# Fitting a minibinder to ribosomal protein bL17

The surface this binder covers is mostly helical, with positively charged arginines and lysines scattered among hydrophobic side chains. It belongs to large ribosomal subunit protein bL17, from the Terrabacteria group. Every structure and binding outcome described here comes from computation, and none has been measured.

Target sequence: MLGAVTRKLNRDTGERKALFRDLVGALILNGRVETTVARAKETKKIADRLVDLALRGDLHARRQVRRLLTDDRVVRRLFAEVAPKFQKGRGGYTRIVRTRARRGDAAEMAIIELLA

Starting minibinder, 80 residues: QDKEDDSLEAYMDALSIILNAEDLVAELKEDGSISSKELREALLETRRKMVAYFKEQGMEEFIEEVNERFDALIEEVDNQ

A model of the two together, with the target as the first chain:
Amino acid sequence: MLGAVTRKLNRDTGERKALFRDLVGALILNGRVETTVARAKETKKIADRLVDLALRGDLHARRQVRRLLTDDRVVRRLFAEVAPKFQKGRGGYTRIVRTRARRGDAAEMAIIELLA
Amino acid sequence: QDKEDDSLEAYMDALSIILNAEDLVAELKEDGSISSKELREALLETRRKMVAYFKEQGMEEFIEEVNERFDALIEEVDNQ
Repeated sequence: MLGAVTRKLNRDTGERKALFRDLVGALILNGRVETTVARAKETKKIADRLVDLALRGDLHARRQVRRLLTDDRVVRRLFAEVAPKFQKGRGGYTRIVRTRARRGDAAEMAIIELLA
Repeated sequence: QDKEDDSLEAYMDALSIILNAEDLVAELKEDGSISSKELREALLETRRKMVAYFKEQGMEEFIEEVNERFDALIEEVDNQ
């Protein structure tokens, strides 16, 4: 079954992108979102890049953001409310705070939140 | 640079594949239903393709992370 593992590696990439689009969207709209530690780490990388793009504010940055974030409310809040609270830097717009493990399955949970 | 900023979607595609790889390595560790040899070979080939893609597109800043993520996964497979 040489091809089966390779196919699994490449399957459902759209679903994963949708997961992170949703997590980042919630983070931007609500200022925080709870998820697993692993997902929070990846969400932070994406969110920090999005804030960097929003701080540029030019048309290329807006187009790139809109390709990823399909909800207009999220896009408007990122550019109008979230990004202006930061000064341009190389990351550091979010933080991750571990919470307790979920009951029953021992998954490590965390809250990721905007620092402004 | 505009090229770096235009690369966000490519990074998301690579991240999705890396997370699938993490899931498969975890599946191997739980019950061994996946061939470790086959998984190792797939990880090596996928890393090679991602590195080649990022070099071709001029997105070399992602190559270090790709190599680090796959090296850690391959090491986990080898320790089974």

Each candidate is compared with the parent sequence, the best design up to that point. Changes are always in the binder, and target residues are identified as such.

## p.Asp6Gly + p.Ser16Val

Problem: What happens when helix 1 trades two polar residues for glycine and valine?

Solution: The candidate outperforms the starting design in silico and becomes the parent sequence. Gly6 gives up aspartate's salt bridge to target Arg67 and backbone hydrogen bond to target Gln64. Val16 loses serine's hydrogen bond to the target Thr13 backbone but packs against target Thr13, Arg16 and now Lys17. New salt bridges join binder Glu9 to target Arg67 and binder Glu27 to target Lys8. Valine may suit the nonpolar stems of its neighbors, though either change could be responsible.

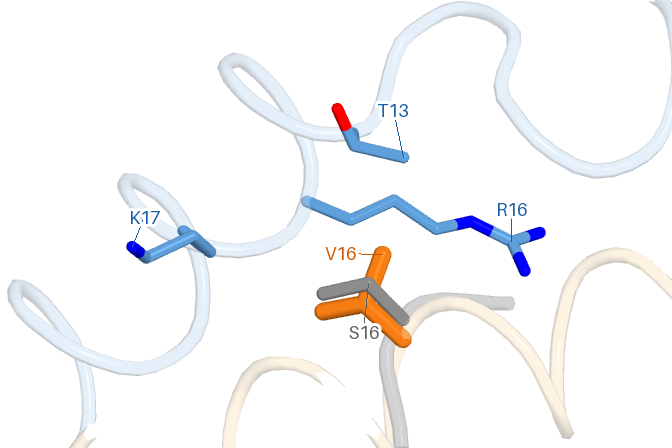
The p.Ser16Val change, old side chain in gray and new in orange, with target Thr13, Arg16 and Lys17 in blue. The close-ups each come from a single predicted structure, whose polar contacts are dashed; the description keeps to bonds found in a majority of the models.

## p.Leu8Phe

Problem: How does an aromatic ring fare near the start of helix 1?

Solution: It ties with the parent sequence in silico, so Leu8 stays. Both side chains touch target Arg49, Leu50 and Leu68. Phenylalanine adds target Ile46 but loses target Leu53 and a backbone hydrogen bond to target Gln64, plausibly an even trade.

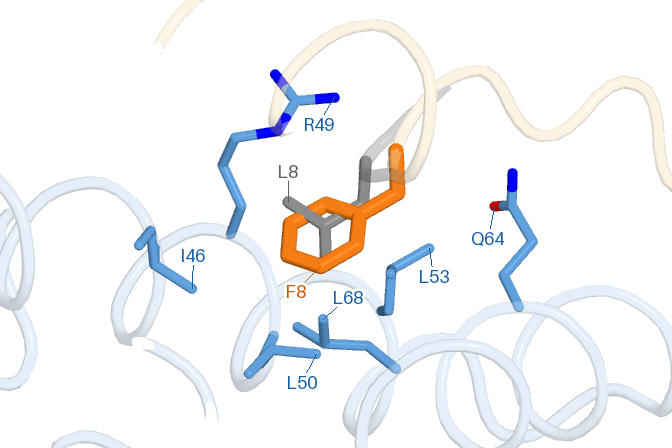
The p.Leu8Phe change among target Ile46, Leu50, Leu53 and Leu68.

## p.Glu9Asp + p.Met12Phe

Problem: What do a shorter acid and a bulkier hydrophobe do in helix 1?

Solution: The pair underperforms in silico and is dropped. Asp9 keeps the salt bridge to target Lys17 but loses the one to target Arg67. Phe12 retains methionine's contacts and adds target Phe20 and Arg21, while binder Leu8 leaves target Arg49. Lost reach or crowding could outweigh the extra packing.

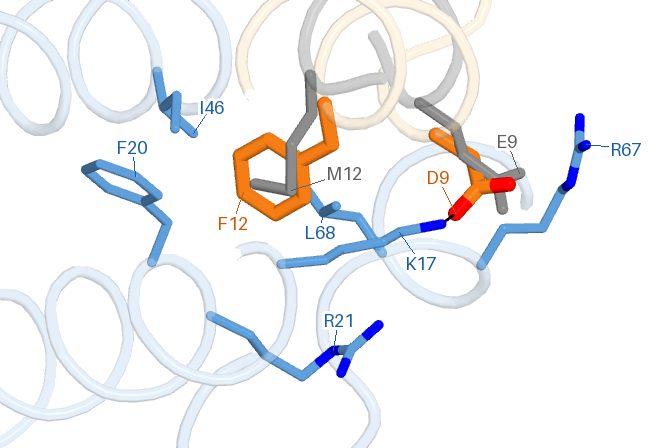
The p.Glu9Asp + p.Met12Phe changes with target Lys17, Phe20, Arg21 and Arg67.

## p.Glu4Arg + p.Asn20Asp

Problem: What follows from reversing one charge on helix 1 and adding another?

Solution: This candidate underperforms heavily in silico and is discarded. It has no reliable modelled placement, so only the old contacts offer clues. Glu4 touches target His60 and Gln64, and Asn20 hydrogen-bonds to target Arg16 and the backbone of target Leu9 and Arg11. Aspartate lacks asparagine's side-chain donor, which may matter here.

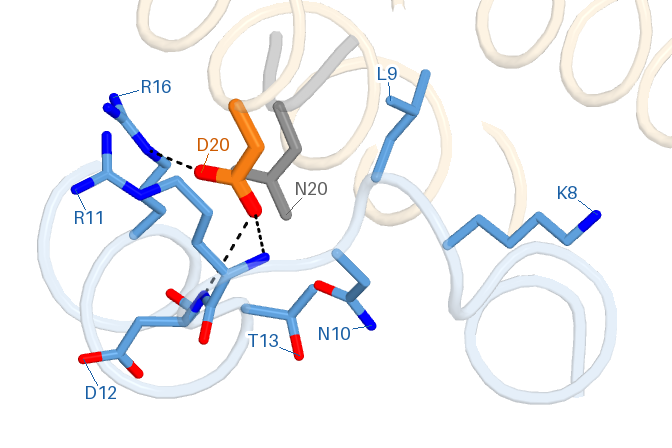
The p.Asn20Asp change beside target Leu9, Arg11 and Arg16.

## p.Ile17Phe + p.Asn20Phe

Problem: How do two phenylalanines fare midway along helix 1?

Solution: They underperform by a wide margin in silico, and neither is kept. The model cannot place this binder with confidence. Ile17 only grazes the target, whereas a phenyl ring at position 20 cannot reproduce asparagine's hydrogen bonds, a possible cause.

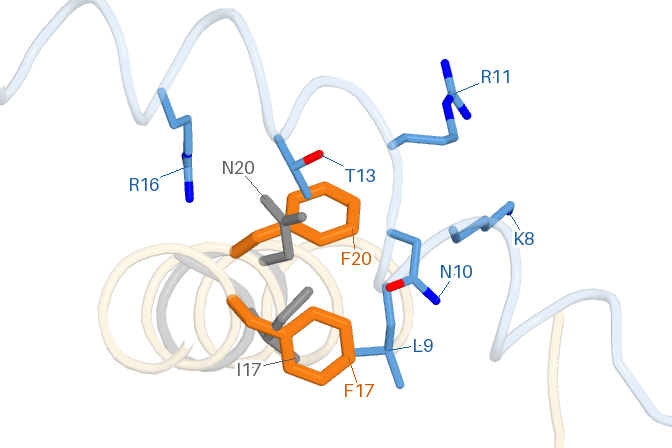
The p.Ile17Phe + p.Asn20Phe candidate laid onto the parent's pose, near target Leu9, Asn10 and Arg16.

## p.Ile17Leu

Problem: Does side-chain branching matter at position 17 of helix 1?

Solution: The candidate matches the parent sequence in silico, and Ile17 remains. Leucine turns a glancing contact with target Asn10 into packing, and binder Thr46 meets target Leu9, with no evident benefit.

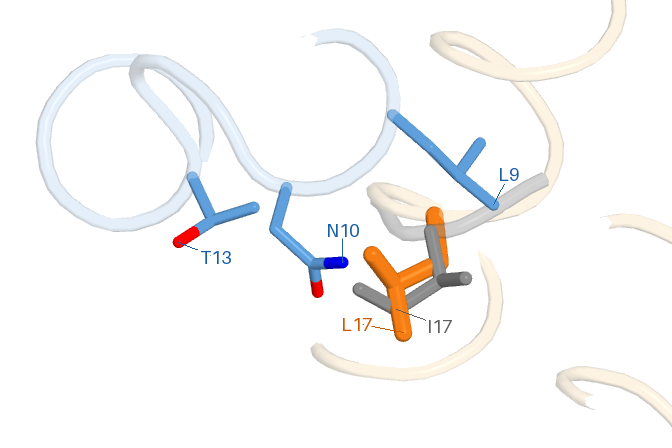
The p.Ile17Leu change near target Leu9, Asn10 and Thr13.

## p.Leu15Ile

Problem: What about the opposite swap at position 15 of the same helix?

Solution: Isoleucine outperforms leucine in silico and joins the parent sequence. Packing shifts from target Ile46 to target Glu42, which binder Leu19 now touches too. Branching closer to the backbone may fit better against that glutamate's carbon stem.

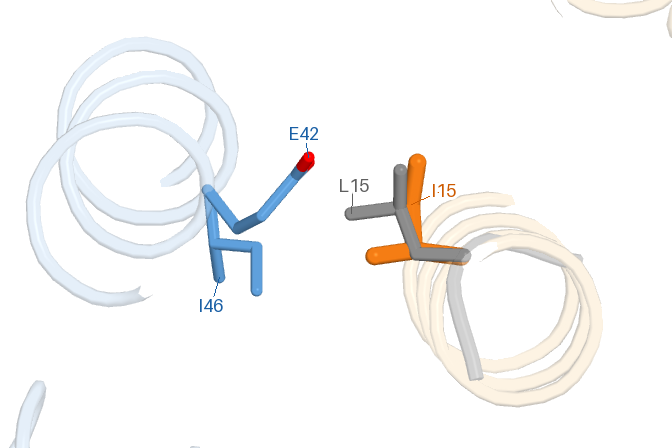
The p.Leu15Ile change with target Glu42 and Ile46.

## p.Gln1Asn + p.Leu39Gln

Problem: What comes of a shorter amide at the N-terminus and a new one in helix 2?

Solution: In silico the pair underperforms badly, so it is set aside. Position 1 has no stable target contact either way. Leu39 rests against target Val5, and glutamine loses that contact, although binder Ile34 picks it up. The lost hydrophobic side chain is the likelier cause, but it is not tested alone.

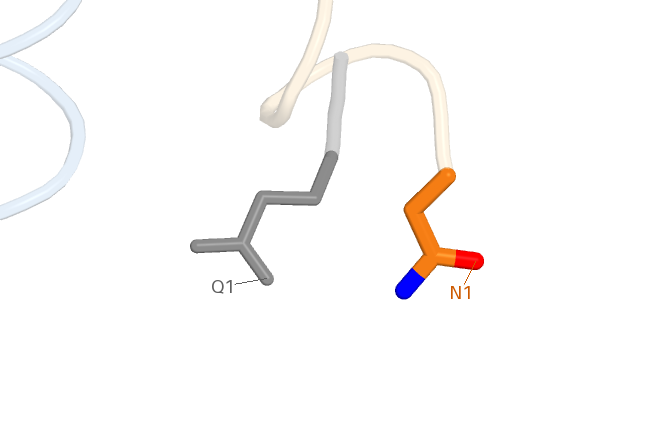
The p.Gln1Asn change, with the old binder laid onto the new pose and no target residue close enough to draw.

## p.Leu19Met + p.Arg69Lys

Problem: How do conservative swaps in helices 1 and 3 play out?

Solution: Together they underperform in silico, and the parent sequence stands. Met19 keeps target Phe20 and Glu42 but loses leucine's packing and backbone hydrogen bond with target Arg16. Lys69 loses arginine's salt bridge to target Glu42 while staying near positively charged target Lys45, perhaps leaving that repulsion uncompensated.

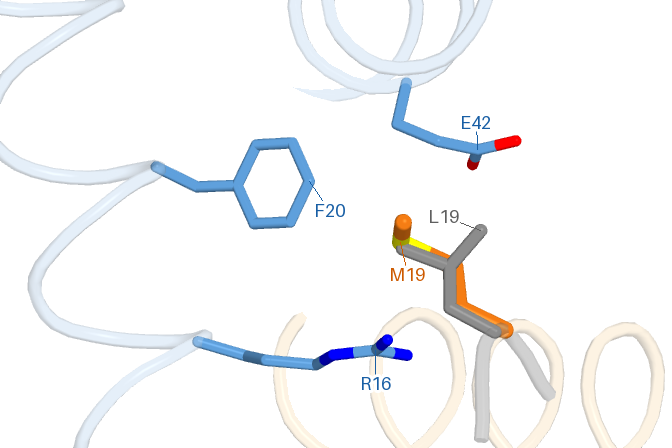
The p.Leu19Met change beside target Arg16, Phe20 and Glu42.

## p.Gly6Glu + p.Val16Ser

Problem: What if helix 1 regains an acid at position 6 and serine at 16?

Solution: The candidate underperforms sharply in silico and is dropped. Glu6 finds no lasting partner, and Ser16 keeps target Thr13 and Arg16 but loses target Lys17. Binder Leu8 also loses its backbone hydrogen bond to target Gln64. This agrees with the first candidate, again without separating the two positions.

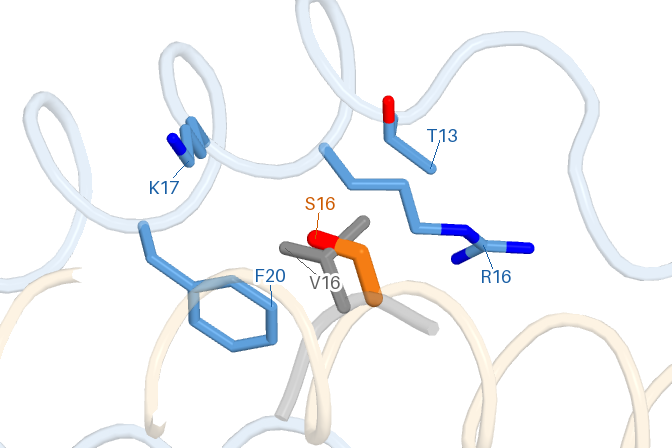
The p.Val16Ser change with target Thr13, Arg16, Lys17 and Phe20.

## p.Val16Gln + p.Ala42Phe

Problem: What do larger side chains do at these sites in helices 1 and 2?

Solution: They greatly underperform in silico and are not retained. No dependable arrangement of the complex emerges. In the parent, Val16 sits against a target helix and Ala42 just brushes target Val5, Thr6 and Leu9, so either replacement might be too bulky.

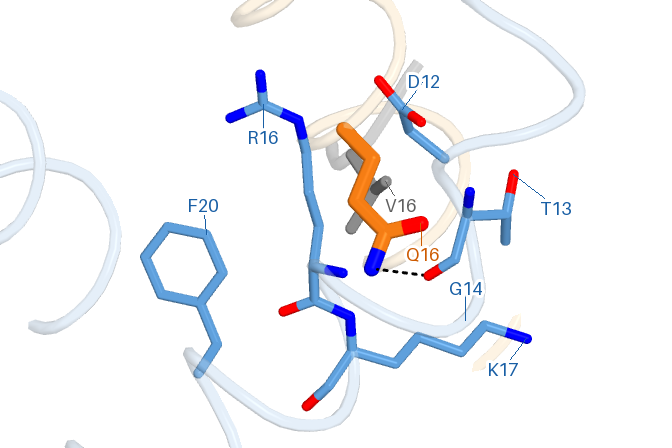
The p.Val16Gln change near target Thr13, Arg16 and Lys17.

## p.Leu19Phe + p.Leu39Ile

Problem: How does the binder respond to a ring in helix 1 and altered branching in helix 2?

Solution: It underperforms by a large margin in silico, so both leucines stay. Phe19 extends its packing to target Ala38 and Arg39 but lacks leucine's backbone hydrogen bond to target Arg16. Ile39 retains only a faint contact with target Val5. Either change could carry the cost.

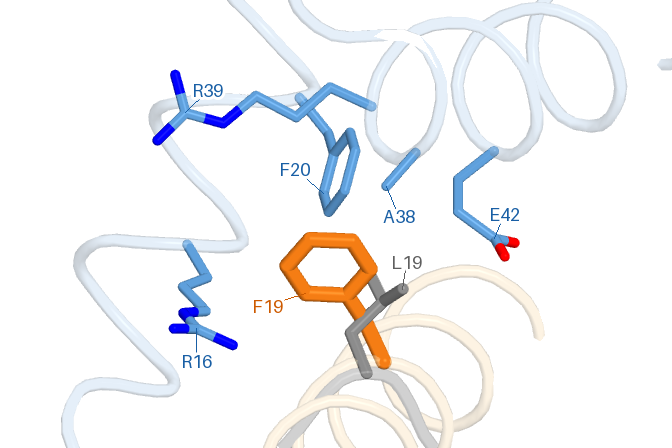
The p.Leu19Phe change among target Arg16, Phe20, Ala38, Arg39 and Glu42.

## p.Leu8Phe + p.Met12Val

Problem: What happens when phenylalanine at position 8 comes with a smaller residue one helical turn away?

Solution: This combination outperforms the parent sequence in silico, and both changes carry forward. Phe8 keeps all of leucine's contacts and adds target Ile46 and Leu53. Val12 holds target Ile46 and Leu68 while giving up methionine's contacts with target Lys17 and Phe20. Since Phe8 alone is neutral in an earlier parent, valine may make room for the ring, or may help independently.

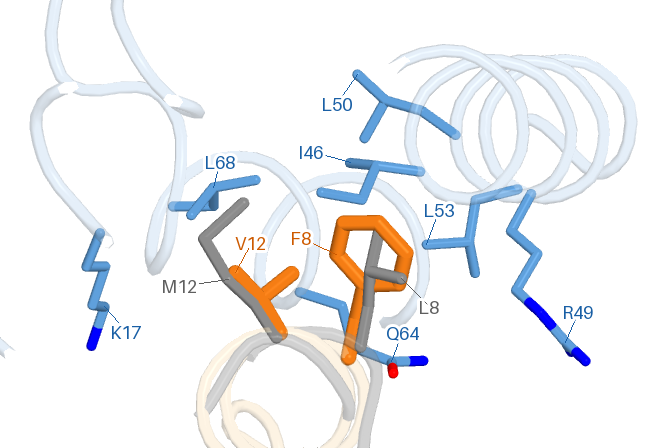
The p.Leu8Phe + p.Met12Val changes with target Ile46, Leu50, Leu53 and Leu68.

## p.Val12Lys + p.Phe62Ile

Problem: What is the effect of lysine in helix 1 with isoleucine in helix 3?

Solution: The candidate underperforms severely in silico and is discarded. Its position on the target is uncertain. In the parent, Val12 touches target Ile46 and Leu68, and Phe62 lies against target Arg49. Burying a charge on those hydrophobic residues is probably costly, and losing the ring may contribute.

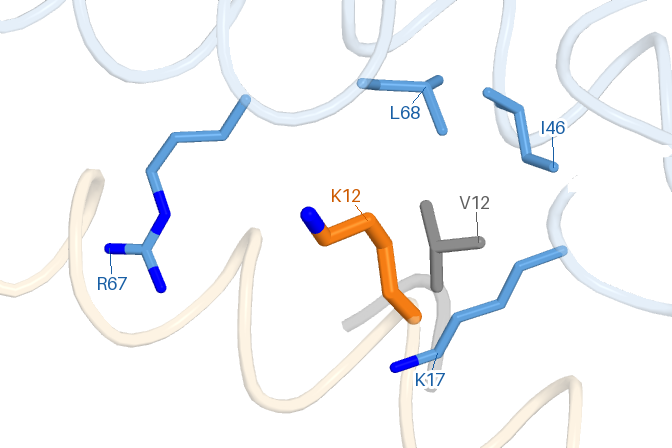
The p.Val12Lys change near target Lys17, Ile46, Arg67 and Leu68.

## p.Leu19Tyr + p.Phe62Tyr

Problem: How do tyrosines fare in helices 1 and 3?

Solution: They outperform the old residues in silico, and both enter the parent sequence. Like Phe19 earlier, Tyr19 reaches target Ala38 and Arg39 and forgoes the backbone hydrogen bond to target Arg16, but it also hydrogen-bonds to target Arg39. Tyr62 lies against target Arg49 as phenylalanine does. A ring with a polar tip may suit position 19, although neither tyrosine is tested alone.

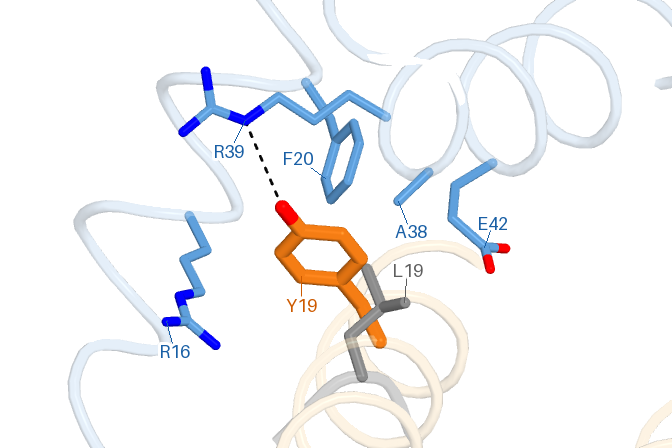
The p.Leu19Tyr change among target Arg16, Phe20, Ala38, Arg39 and Glu42.

## p.Phe8Leu + p.Ile15Glu

Problem: What if helix 1 returns to leucine at position 8 and takes an acid at 15?

Solution: In silico this underperforms by far, leaving the parent sequence unchanged. Leu8 loses the ring's contacts with target Ile46 and Arg49. Where Ile15 packs against target Glu42 and Ile46, Glu15 sets one negative charge beside another. Repulsion and thinner packing may both contribute.

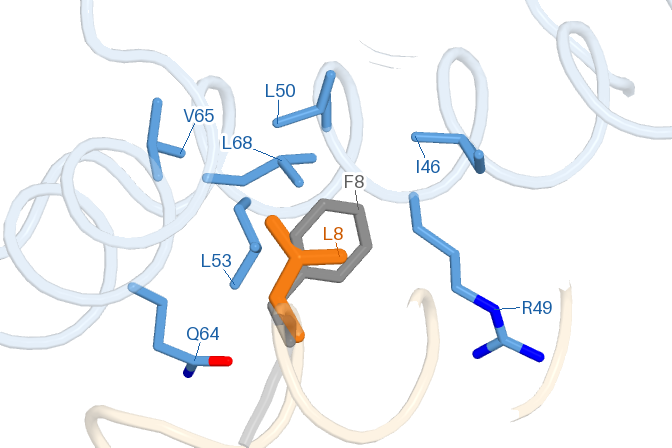
The p.Phe8Leu change with target Ile46, Arg49, Leu50 and Leu68.

## p.Asn20Trp + p.Tyr62Trp

Problem: How do tryptophans fare in helices 1 and 3?

Solution: The pair strongly underperforms in silico and is dropped. Trp62 preserves the contact with target Arg49. Trp20 still touches target Arg16 but makes none of asparagine's hydrogen bonds. That loss is a plausible cause, consistent with the other replacements of Asn20, though each comes with a second change.

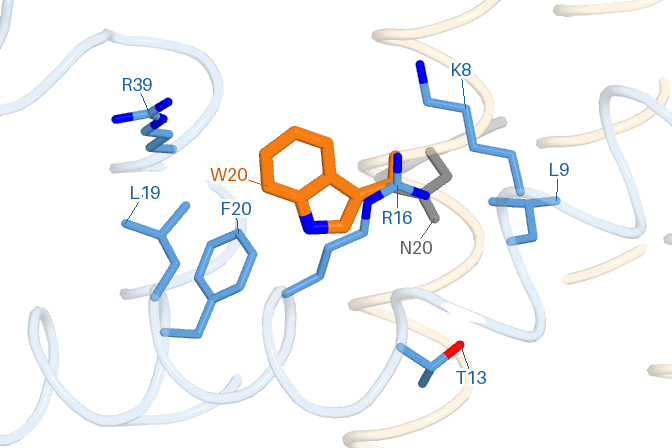
The p.Asn20Trp change near target Leu9, Thr13 and Arg16.

## p.Ala21Val

Problem: What does a little more bulk do at position 21 of helix 1?

Solution: Valine underperforms alanine by a wide margin in silico, so Ala21 stays. It packs against target Leu9, which alanine only skims. Farther away, binder Asp5, Ser7 and Glu9 lose interactions with target Arg63, Gln64 and Lys17, respectively, while other contacts form. The helix may shift, but the contacts do not clearly explain so large a drop.

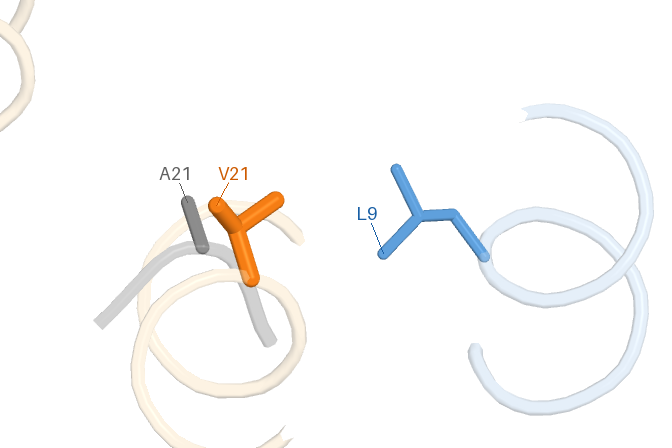
The p.Ala21Val change beside target Leu9.

## What this target wants from a binder

The best design carries p.Asp6Gly + p.Leu8Phe + p.Met12Val + p.Leu15Ile + p.Ser16Val + p.Leu19Tyr + p.Phe62Tyr. It far outperforms the starting design in silico, and its interface is predicted with confidence.

Final sequence: QDKEDGSFEAYVDAIVIIYNAEDLVAELKEDGSISSKELREALLETRRKMVAYFKEQGMEEYIEEVNERFDALIEEVDNQ

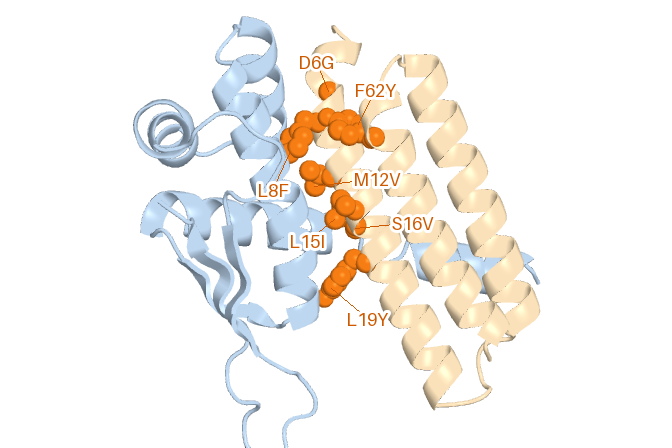
The final complex, with the target in pale blue, the binder in pale orange and side chains that differ from the start as orange spheres.

The predictions favor an interface carried by binder helix 1. At one end, aromatic Phe8 paired with compact Val12 covers the hydrophobic patch around target Ile46 and Leu68. In the middle, branched, nonpolar Ile15 and Val16 pack against target Glu42 and Lys17, respectively. Farther along, Tyr19 offers target Arg39 both a ring and a hydrogen bond, and the small amide of Asn20 bonds to the target backbone.

Around this core, the favored design pairs binder Glu9, Asp13, Asp23 and Glu27 with the target's lysines and arginines, and binder Arg69 with target Glu42. It also keeps Leu39 against target Val5 and an aromatic ring at position 62 against target Arg49.

The predictions argue against enlarging binder Ala21 to valine. Less certainly, because the evidence comes from paired changes, they disfavor charges at positions 12 and 15, polar residues at 16, and replacement of Asn20 or Leu39. Extra contact alone does not ensure better predicted binding: the favored side chains appear to suit both the target surface and their neighbors on the helix.